Q: What surface of the target, the cell division protein ZapA from Cellvibrionales, does this minibinder cover? Here are the sequences.

Target: MSNETVFVKILDKEYQVACPREERQALQQSAQMLDERMKAIKNTGAVIGLERIAVMAALNLSHELLQARTTSGSSSTTDKTDLQRLSEKVERALNNLS

Starting binder: MSREERAREELVDILMEILEFLPGDSEDAAFIKTPLQIAIAIVAPGSNPRARKRAQRFIDFEAERIREARSS

Folding the sequences together gives this model.
Amino acid sequence: MSNETVFVKILDKEYQVACPREERQALQQSAQMLDERMKAIKNTGAVIGLERIAVMAALNLSHELLQARTTSGSSSTTDKTDLQRLSEKVERALNNLS
Amino acid sequence: MSREERAREELVDILMEILEFLPGDSEDAAFIKTPLQIAIAIVAPGSNPRARKRAQRFIDFEAERIREARSS
């Protein structure tokens, strides 16, 4: 069936995200987790800028959620290495953001 | 194009690459991918119009992949 537009609130601003209808609750829960991580990062004062805070929090959270479901016995070390490589690309791109 | 717009476009492209890399075939795929989709939604408005449109199409595509994984 068609995707739905869901509004999520991050740092008191609303954003639209497309998702399947049956995943609306999961999306809202994940958005709340992201909002909490962004607030924590913002409160440290160590990171400046909404975009930096959002990217750092989102990458960190997605990585944690992926690790939480990972089972042993796969040759997934290539997946971990690839994710680490992409994370390093993000860090370099963030350094280019003034 | 400004330095900020270029940097934002680069970030959106990298985030989309990460989303393509992450698994979409599990019942918790939405949990894993949603934070990055929201990050794209936060970053893309500060980029150029083509990058914004590309990001929106990608987010719509990822929602469909999640729906397909859920129904299998």
């Amino acid at each position: 069936m068609s995707n739905e537009t869901v509004f999520v609130k991050i740092l008191d601003k609303e954003y639209q995200v497309a998702c399947p209808r049956e995943e609306r609750q999961a999306l809202q829960q994940s958005a709340q987790m992201l909002d909490e991580r962004m607030k924590a990062i913002k409160n440290t004062g160590a990171v400046i800028g909404l975009e930096r805070i959002a990217v750092m929090a989102a990458l960190n959270l997605s990585h944690e959620l992926l690790q939480a479901r990972t089972t042993s016995g796969s040759s997934s070390t290539t997946d971990k290495t690839d994710l680490q490589r992409l994370s390093e690309k993000v860090e370099r791109a963030l350094n280019n953001l003034s | 194009m400004s330095r900020e717009e270029r940097a934002r476009e680069e970030l959106v492209d990298i985030l989309m690459e990460i989303l393509e890399f992450l698994p979409g075939d599990s019942e918790d795929a939405a949990f894993i991918k949603t934070p990055l989709q929201i990050a794209i939604a936060i970053v893309a408005p500060g980029s150029n119009p083509r990058a914004r449109k590309r990001a929106q199409r990608f987010i719509d595509f990822e929602a469909e992949r999640i729906r397909e994984a859920r129904s299998s």

A: A largely hydrophobic helical surface, bordered by strands and charged residues. Binder helix 1 follows the target's Asp79 to Leu97, helix 2 lies against its Leu27, Leu34 and Ala58, and helix 3 reaches its Ala18 to Glu23. All structures and binding effects here are computed, with no experimental test.

Q: The first trial changes the binder's Ala39 to Leu, Ile59 to Gln, Asp60 to Glu and Arg70 to Ser. What happens?

A: Computed binding goes down sharply, and no reliable complex emerges. Leucine may crowd the spot where Ala39 meets target Val55, and serine cannot replace Arg70's salt bridge to target Glu23.

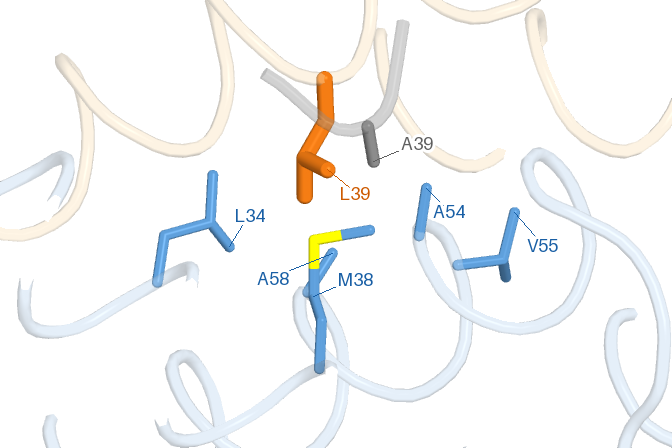
Binder Ala39 to Leu near target Val55 and Ala58, with the old side chain gray, the new orange and target residues blue. Each close-up shows one of several predicted models, with close polar atoms joined by dashes; the text counts only contacts that most of the models share.

Q: What about Leu22 to His, Thr34 to Tyr, Ala39 to Trp and Arg67 to Asp?

A: This is a far poorer predicted binder, with no trustworthy placement. Thr34 and Ala39 sit against the target's Leu27, Ser30 and Val55, where aromatic rings may not fit.

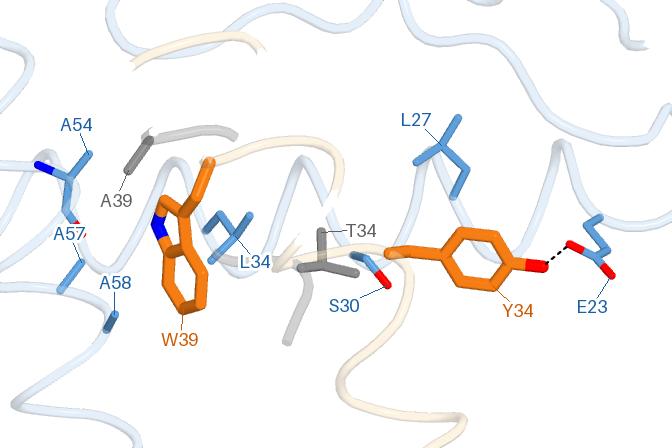
Ala39 to Trp and Thr34 to Tyr, with target Leu27, Ser30 and Ala54.

Q: And Glu17 to Arg, Pro23 to Ile, Pro35 to Lys and Ile42 to Val?

A: Computed binding goes far down, leaving the arrangement uncertain. Arginine would turn a salt bridge with target Lys89 into repulsion, lysine brings charge among target Leu34 and Leu61, and valine offers less to target Tyr15 and Leu50. Any could contribute.

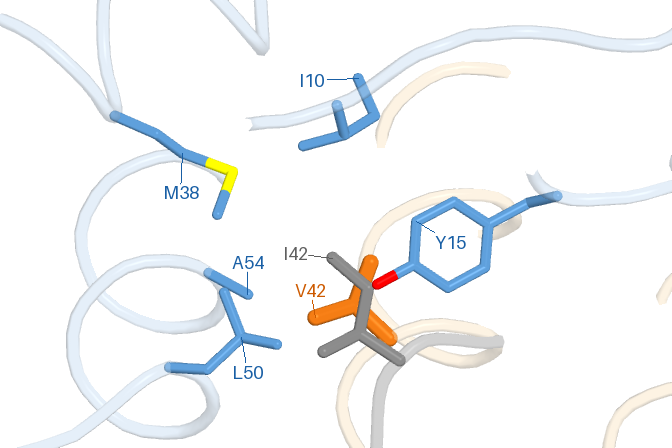
Ile42 to Val, with target Tyr15, Met38 and Leu50.

Q: How do Ile14 to Leu, Ile32 to Leu and Ile42 to His fare?

A: They make a much poorer predicted binder that finds no dependable position. The leucines preserve hydrophobicity, while polar histidine may suit the greasy site at target Met38 and Leu50 badly.

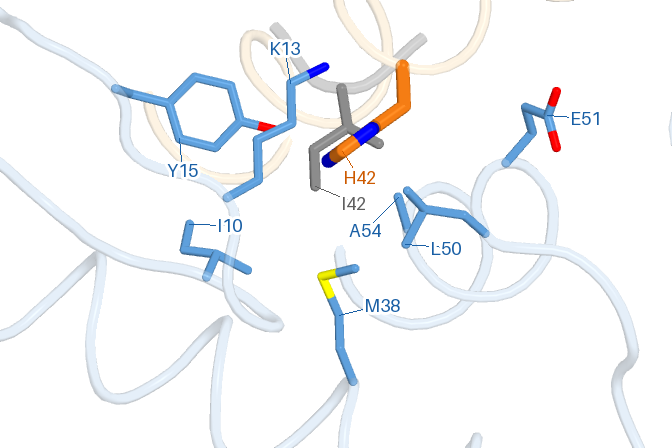
Ile42 to His, with target Tyr15, Met38 and Leu50.

Q: What follows from Phe21 to Leu, Phe31 to Arg, Asp60 to Glu and Glu68 to Arg?

A: Computed binding goes up, making this the best design so far. Leu21 trades target Asp79 for Leu86, plausibly a better hydrophobic match. Arg31 gives up the ring's packing but keeps the backbone hydrogen bond to target Ser30. Glu60 gains a backbone hydrogen bond with target Asn3, while Arg68 makes no lasting contact.

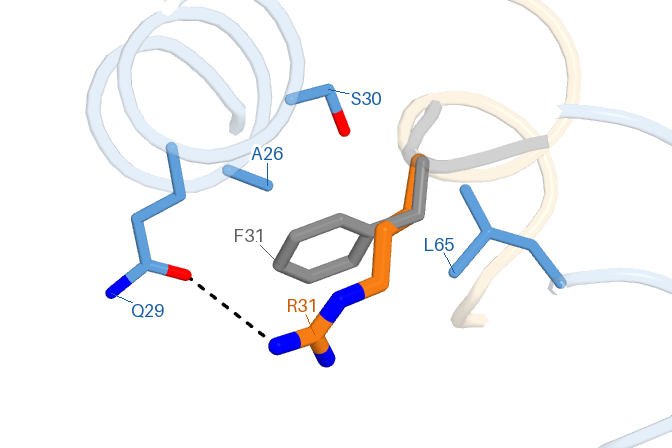
Phe31 to Arg, with target Ala26, Gln29 and Ser30.

Q: Building on that, what about Thr34 to Ser, Leu36 to Ile and Ala63 to Leu?

A: The result is a poorer predicted binder. Lacking threonine's methyl group, Ser34 only grazes target Leu27 and Ser30, and Arg31's hydrogen bond disappears, possibly loosening helix 2. Ile36 keeps the same partners, and Leu63 exchanges target Asn3 for Pro20.

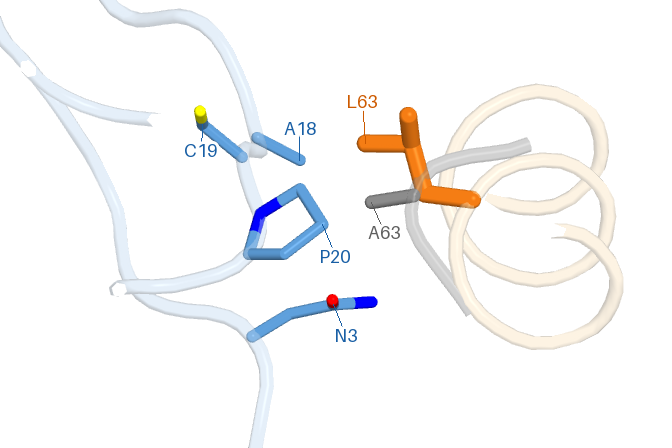
Ala63 to Leu, with target Ala18, Cys19 and Pro20.

Q: And Glu4 to Ala, Leu22 to Val, Pro35 to Phe and Asn48 to Pro?

A: Up goes computed binding, and all four carry forward. Phe35 extends proline's contacts with target Ala58 and Leu61 to Ser30, Met33 and Leu65. That broader coverage may outweigh losing Arg31's hydrogen bond and Leu22's contact with target Leu83. Ala4 and Pro48 make little or no contact.

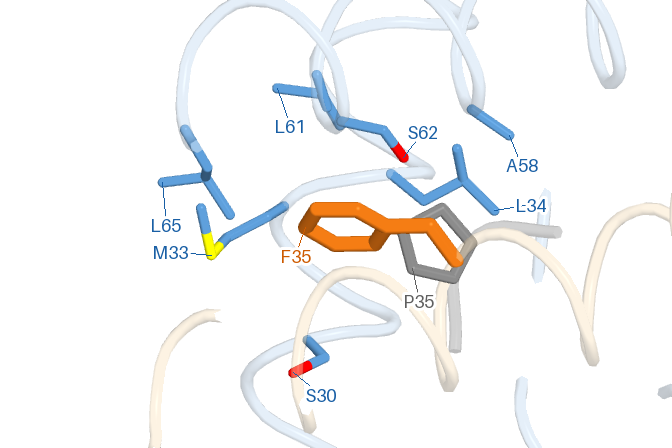
Pro35 to Phe, with target Met33, Leu61 and Leu65.

Q: What do Glu17 to Asp and Arg67 to Tyr do?

A: Computed binding goes down. The shorter Asp17 loses touch with target Leu86, perhaps costing more than Tyr67 gains by reaching beyond target Met1 to Pro20 and Glu22.

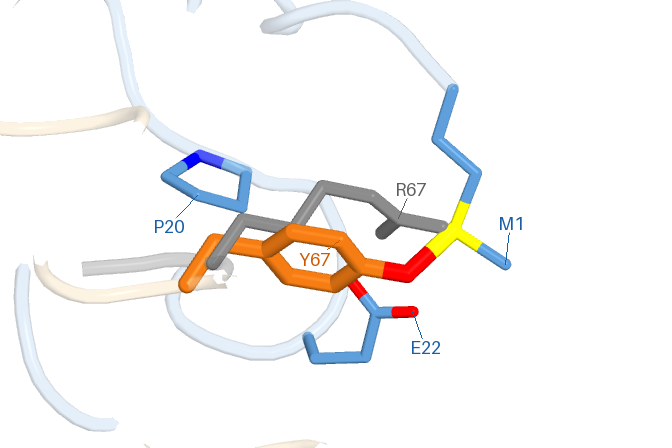
Arg67 to Tyr, with target Met1, Pro20 and Glu22.

Q: How about Leu11 to His, Glu17 to Tyr, Phe35 to Ile and Glu64 to Tyr?

A: It is a far poorer predicted binder, and it sits differently. His11 leaves the target's hydrophobic Val90, Ala93, Leu94 and Leu97 for Glu51, Arg52 and Val55. Binder Arg8 loses its salt bridge to target Glu51, and Ile35 covers less than phenylalanine. Tyr17's new hydrogen bond to target Lys89 apparently cannot compensate.

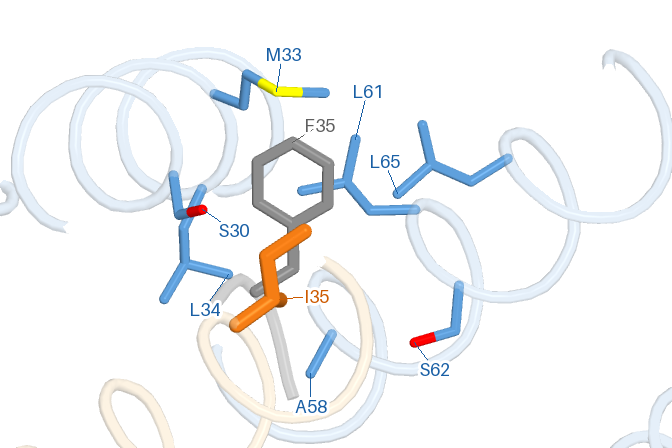
Phe35 to Ile, with target Ser30, Ala58 and Leu61.

Q: What comes of Arg3 to Leu, Pro23 to Met and Ala39 to Gly?

A: Computed binding goes down steeply, without a credible complex. The original residues make little target contact here, so contacts explain little. Glycine may destabilize helix 2, and losing proline may slacken the preceding loop.

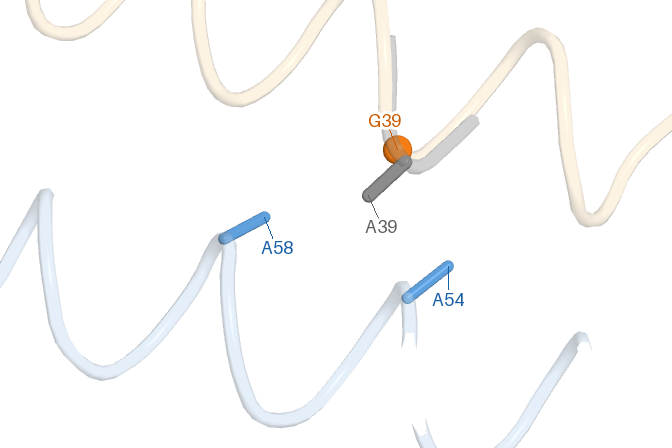
Ala39 to Gly, with target Ala54 and Ala58.

Q: And Ala4 to Leu, Gln37 to Glu, Ile38 to Thr and Ile59 to Phe?

A: A much poorer predicted binder results, its placement unresolved. Ile38 nestles among target Val8, Ile10, Ala31 and Leu34, which probably disfavor the smaller, polar threonine. Glu37 would also put charge beside target Val17.

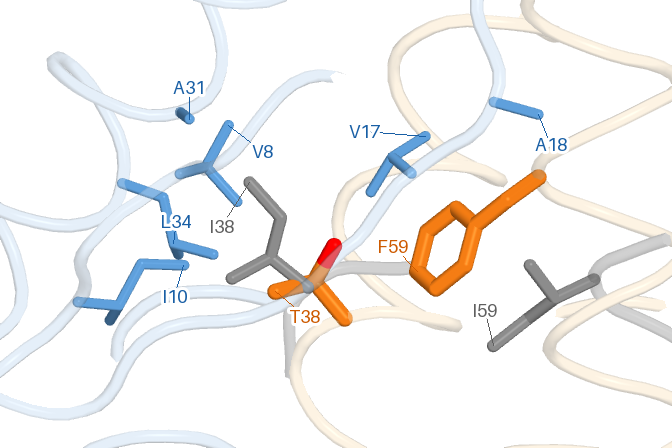
Ile38 to Thr and Ile59 to Phe, with target Ile10, Ala18 and Leu34.

Q: What about Ile14 to Arg, Asp28 to Glu and Phe35 to Ala?

A: This is a better predicted binder and becomes the best design so far. Arg14 keeps target Lys89 and Val90 but loses Leu86. Glu28 trades a salt bridge with target Arg69 for contact with Leu65. Ala35 touches target Leu34 in place of the ring's broad patch, while Leu21 gains target Asp79 and Leu83. The contacts don't clearly explain the gain, but the ring is evidently dispensable.

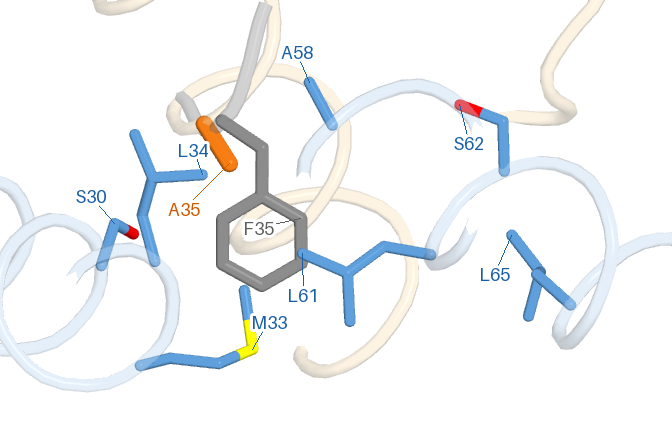
Phe35 to Ala, with target Met33, Leu34 and Leu61.

Q: What happens with Ala63 to Leu and Ile66 to Val?

A: Computed binding goes up, and both are kept. Neither position held steady contact just before. Now Leu63 rests against target Cys19 and Pro20, while Val66 and Arg70 lie against target Glu23, suggesting a better seated helix 3. Leu63's earlier setback may therefore reflect its companion substitutions or the different background.

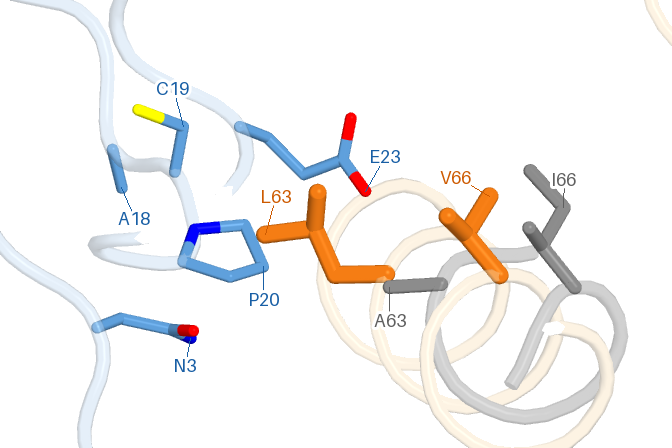
Ala63 to Leu and Ile66 to Val, with target Cys19, Pro20 and Glu23.

Q: And Arg3 to Tyr, Glu10 to Arg, Ser26 to Asn and Ile32 to Val?

A: They give a poorer predicted binder. Tyr3 loses target Asn96, Arg10 only brushes target Ala93, and Asn26 drops serine's hydrogen bond to target Arg69. Val32 retains target Leu61 and Leu65, so the other losses seem likelier causes.

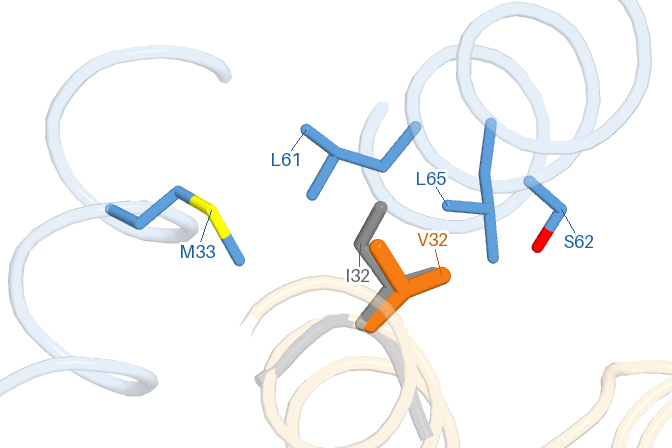
Ile32 to Val, with target Leu61, Ser62 and Leu65.

Q: How do Leu21 to Phe, Val22 to Ile, Asp25 to Ser and Ile42 to Leu turn out?

A: Computed binding goes down a long way, although Phe21 adds target Leu86 and Ile22 settles against target Ser62. Ser25 forfeits the salt bridge to target Arg69, and Leu42 swaps target Leu50 and Glu51 for Ile10 and Met38. Charge pairing and side-chain shape may both matter.

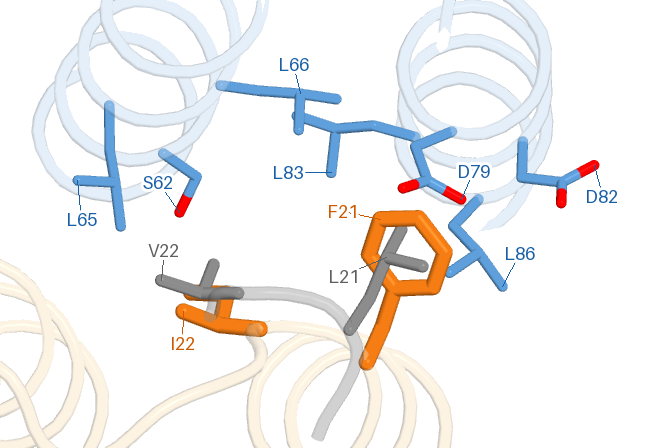
Leu21 to Phe and Val22 to Ile, with target Ser62, Leu83 and Leu86.

Q: What about Leu11 to Val, Glu17 to Gln, Arg31 to Glu and Val43 to Ala?

A: The design is a far poorer predicted binder, with no convincing docked structure. Shortening Leu11 probably leaves a gap against target Val90 and Leu94, and trimming Val43 may do likewise at target Glu51. Contacts with target Leu86 and Met33 could also suffer.

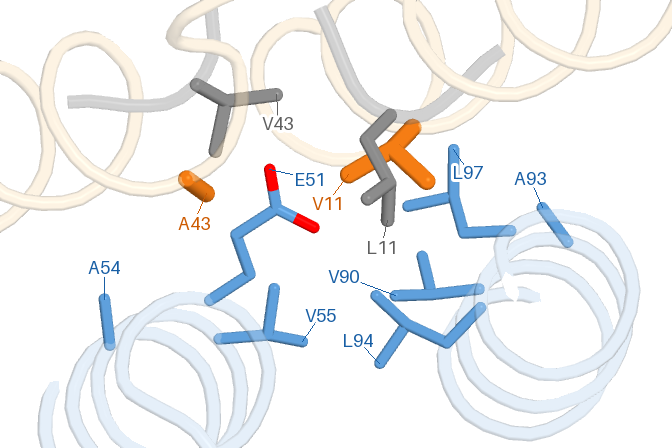
Leu11 to Val and Val43 to Ala, with target Glu51, Val90 and Leu94.

Q: And Glu20 to Asp with Ala30 to Arg?

A: Computed binding is essentially unchanged, and neither is kept. Neither position steadily touches the target before or after.

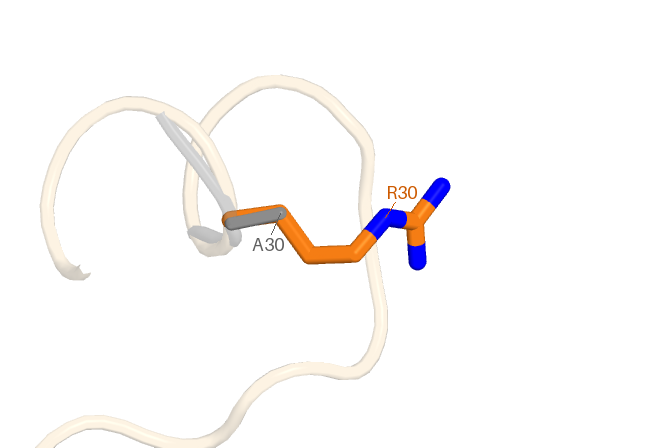
Ala30 to Arg, with no target residue near enough to draw.

Q: Which design is best overall?

A: The one completed by Ala63 to Leu and Ile66 to Val. It is a far better predicted binder than the start, with a confidently modeled interface.

Final binder: MSRAERAREELVDRLMEILELVPGDSEEAARIKTALQIAIAIVAPGSPPRARKRAQRFIEFELERVRRARSS

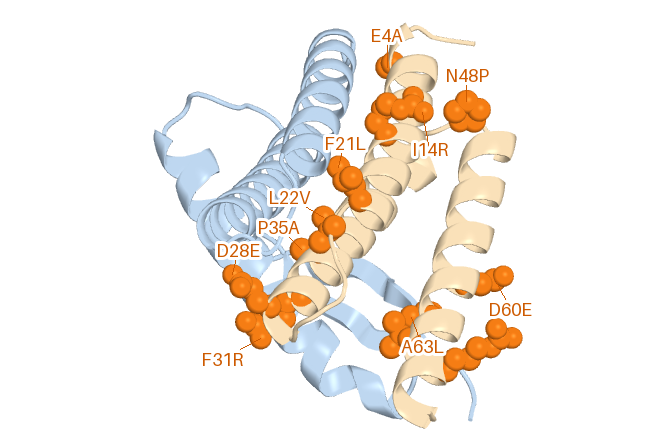
The final complex, with the target pale blue, the binder pale orange and side chains that differ from the start as orange spheres.

Q: What does this target want from a binder?

A: Substitutions came in groups, so individual preferences are inferences. The predictions favor hydrophobic anchors: binder Leu11 against target Val90 and Leu94, Leu21 against target Leu83, Ile38 against target Leu34, and Ile42 against target Tyr15 and Leu50. Binder Leu63 and Val66 suit the target's Cys19 to Glu23 edge.

Around these, they favor salt bridges from binder Arg8, Asp25 and Arg70 to target Glu51, Arg69 and Glu23, respectively, along with Ser26's hydrogen bond, Glu17's reach and Thr34's methyl group. Binder position 35 accommodates alanine or phenylalanine. The predictions argue against polar or shortened side chains at binder positions 11, 38 and 42, even leucine at 42, and bulk or glycine in place of Ala39.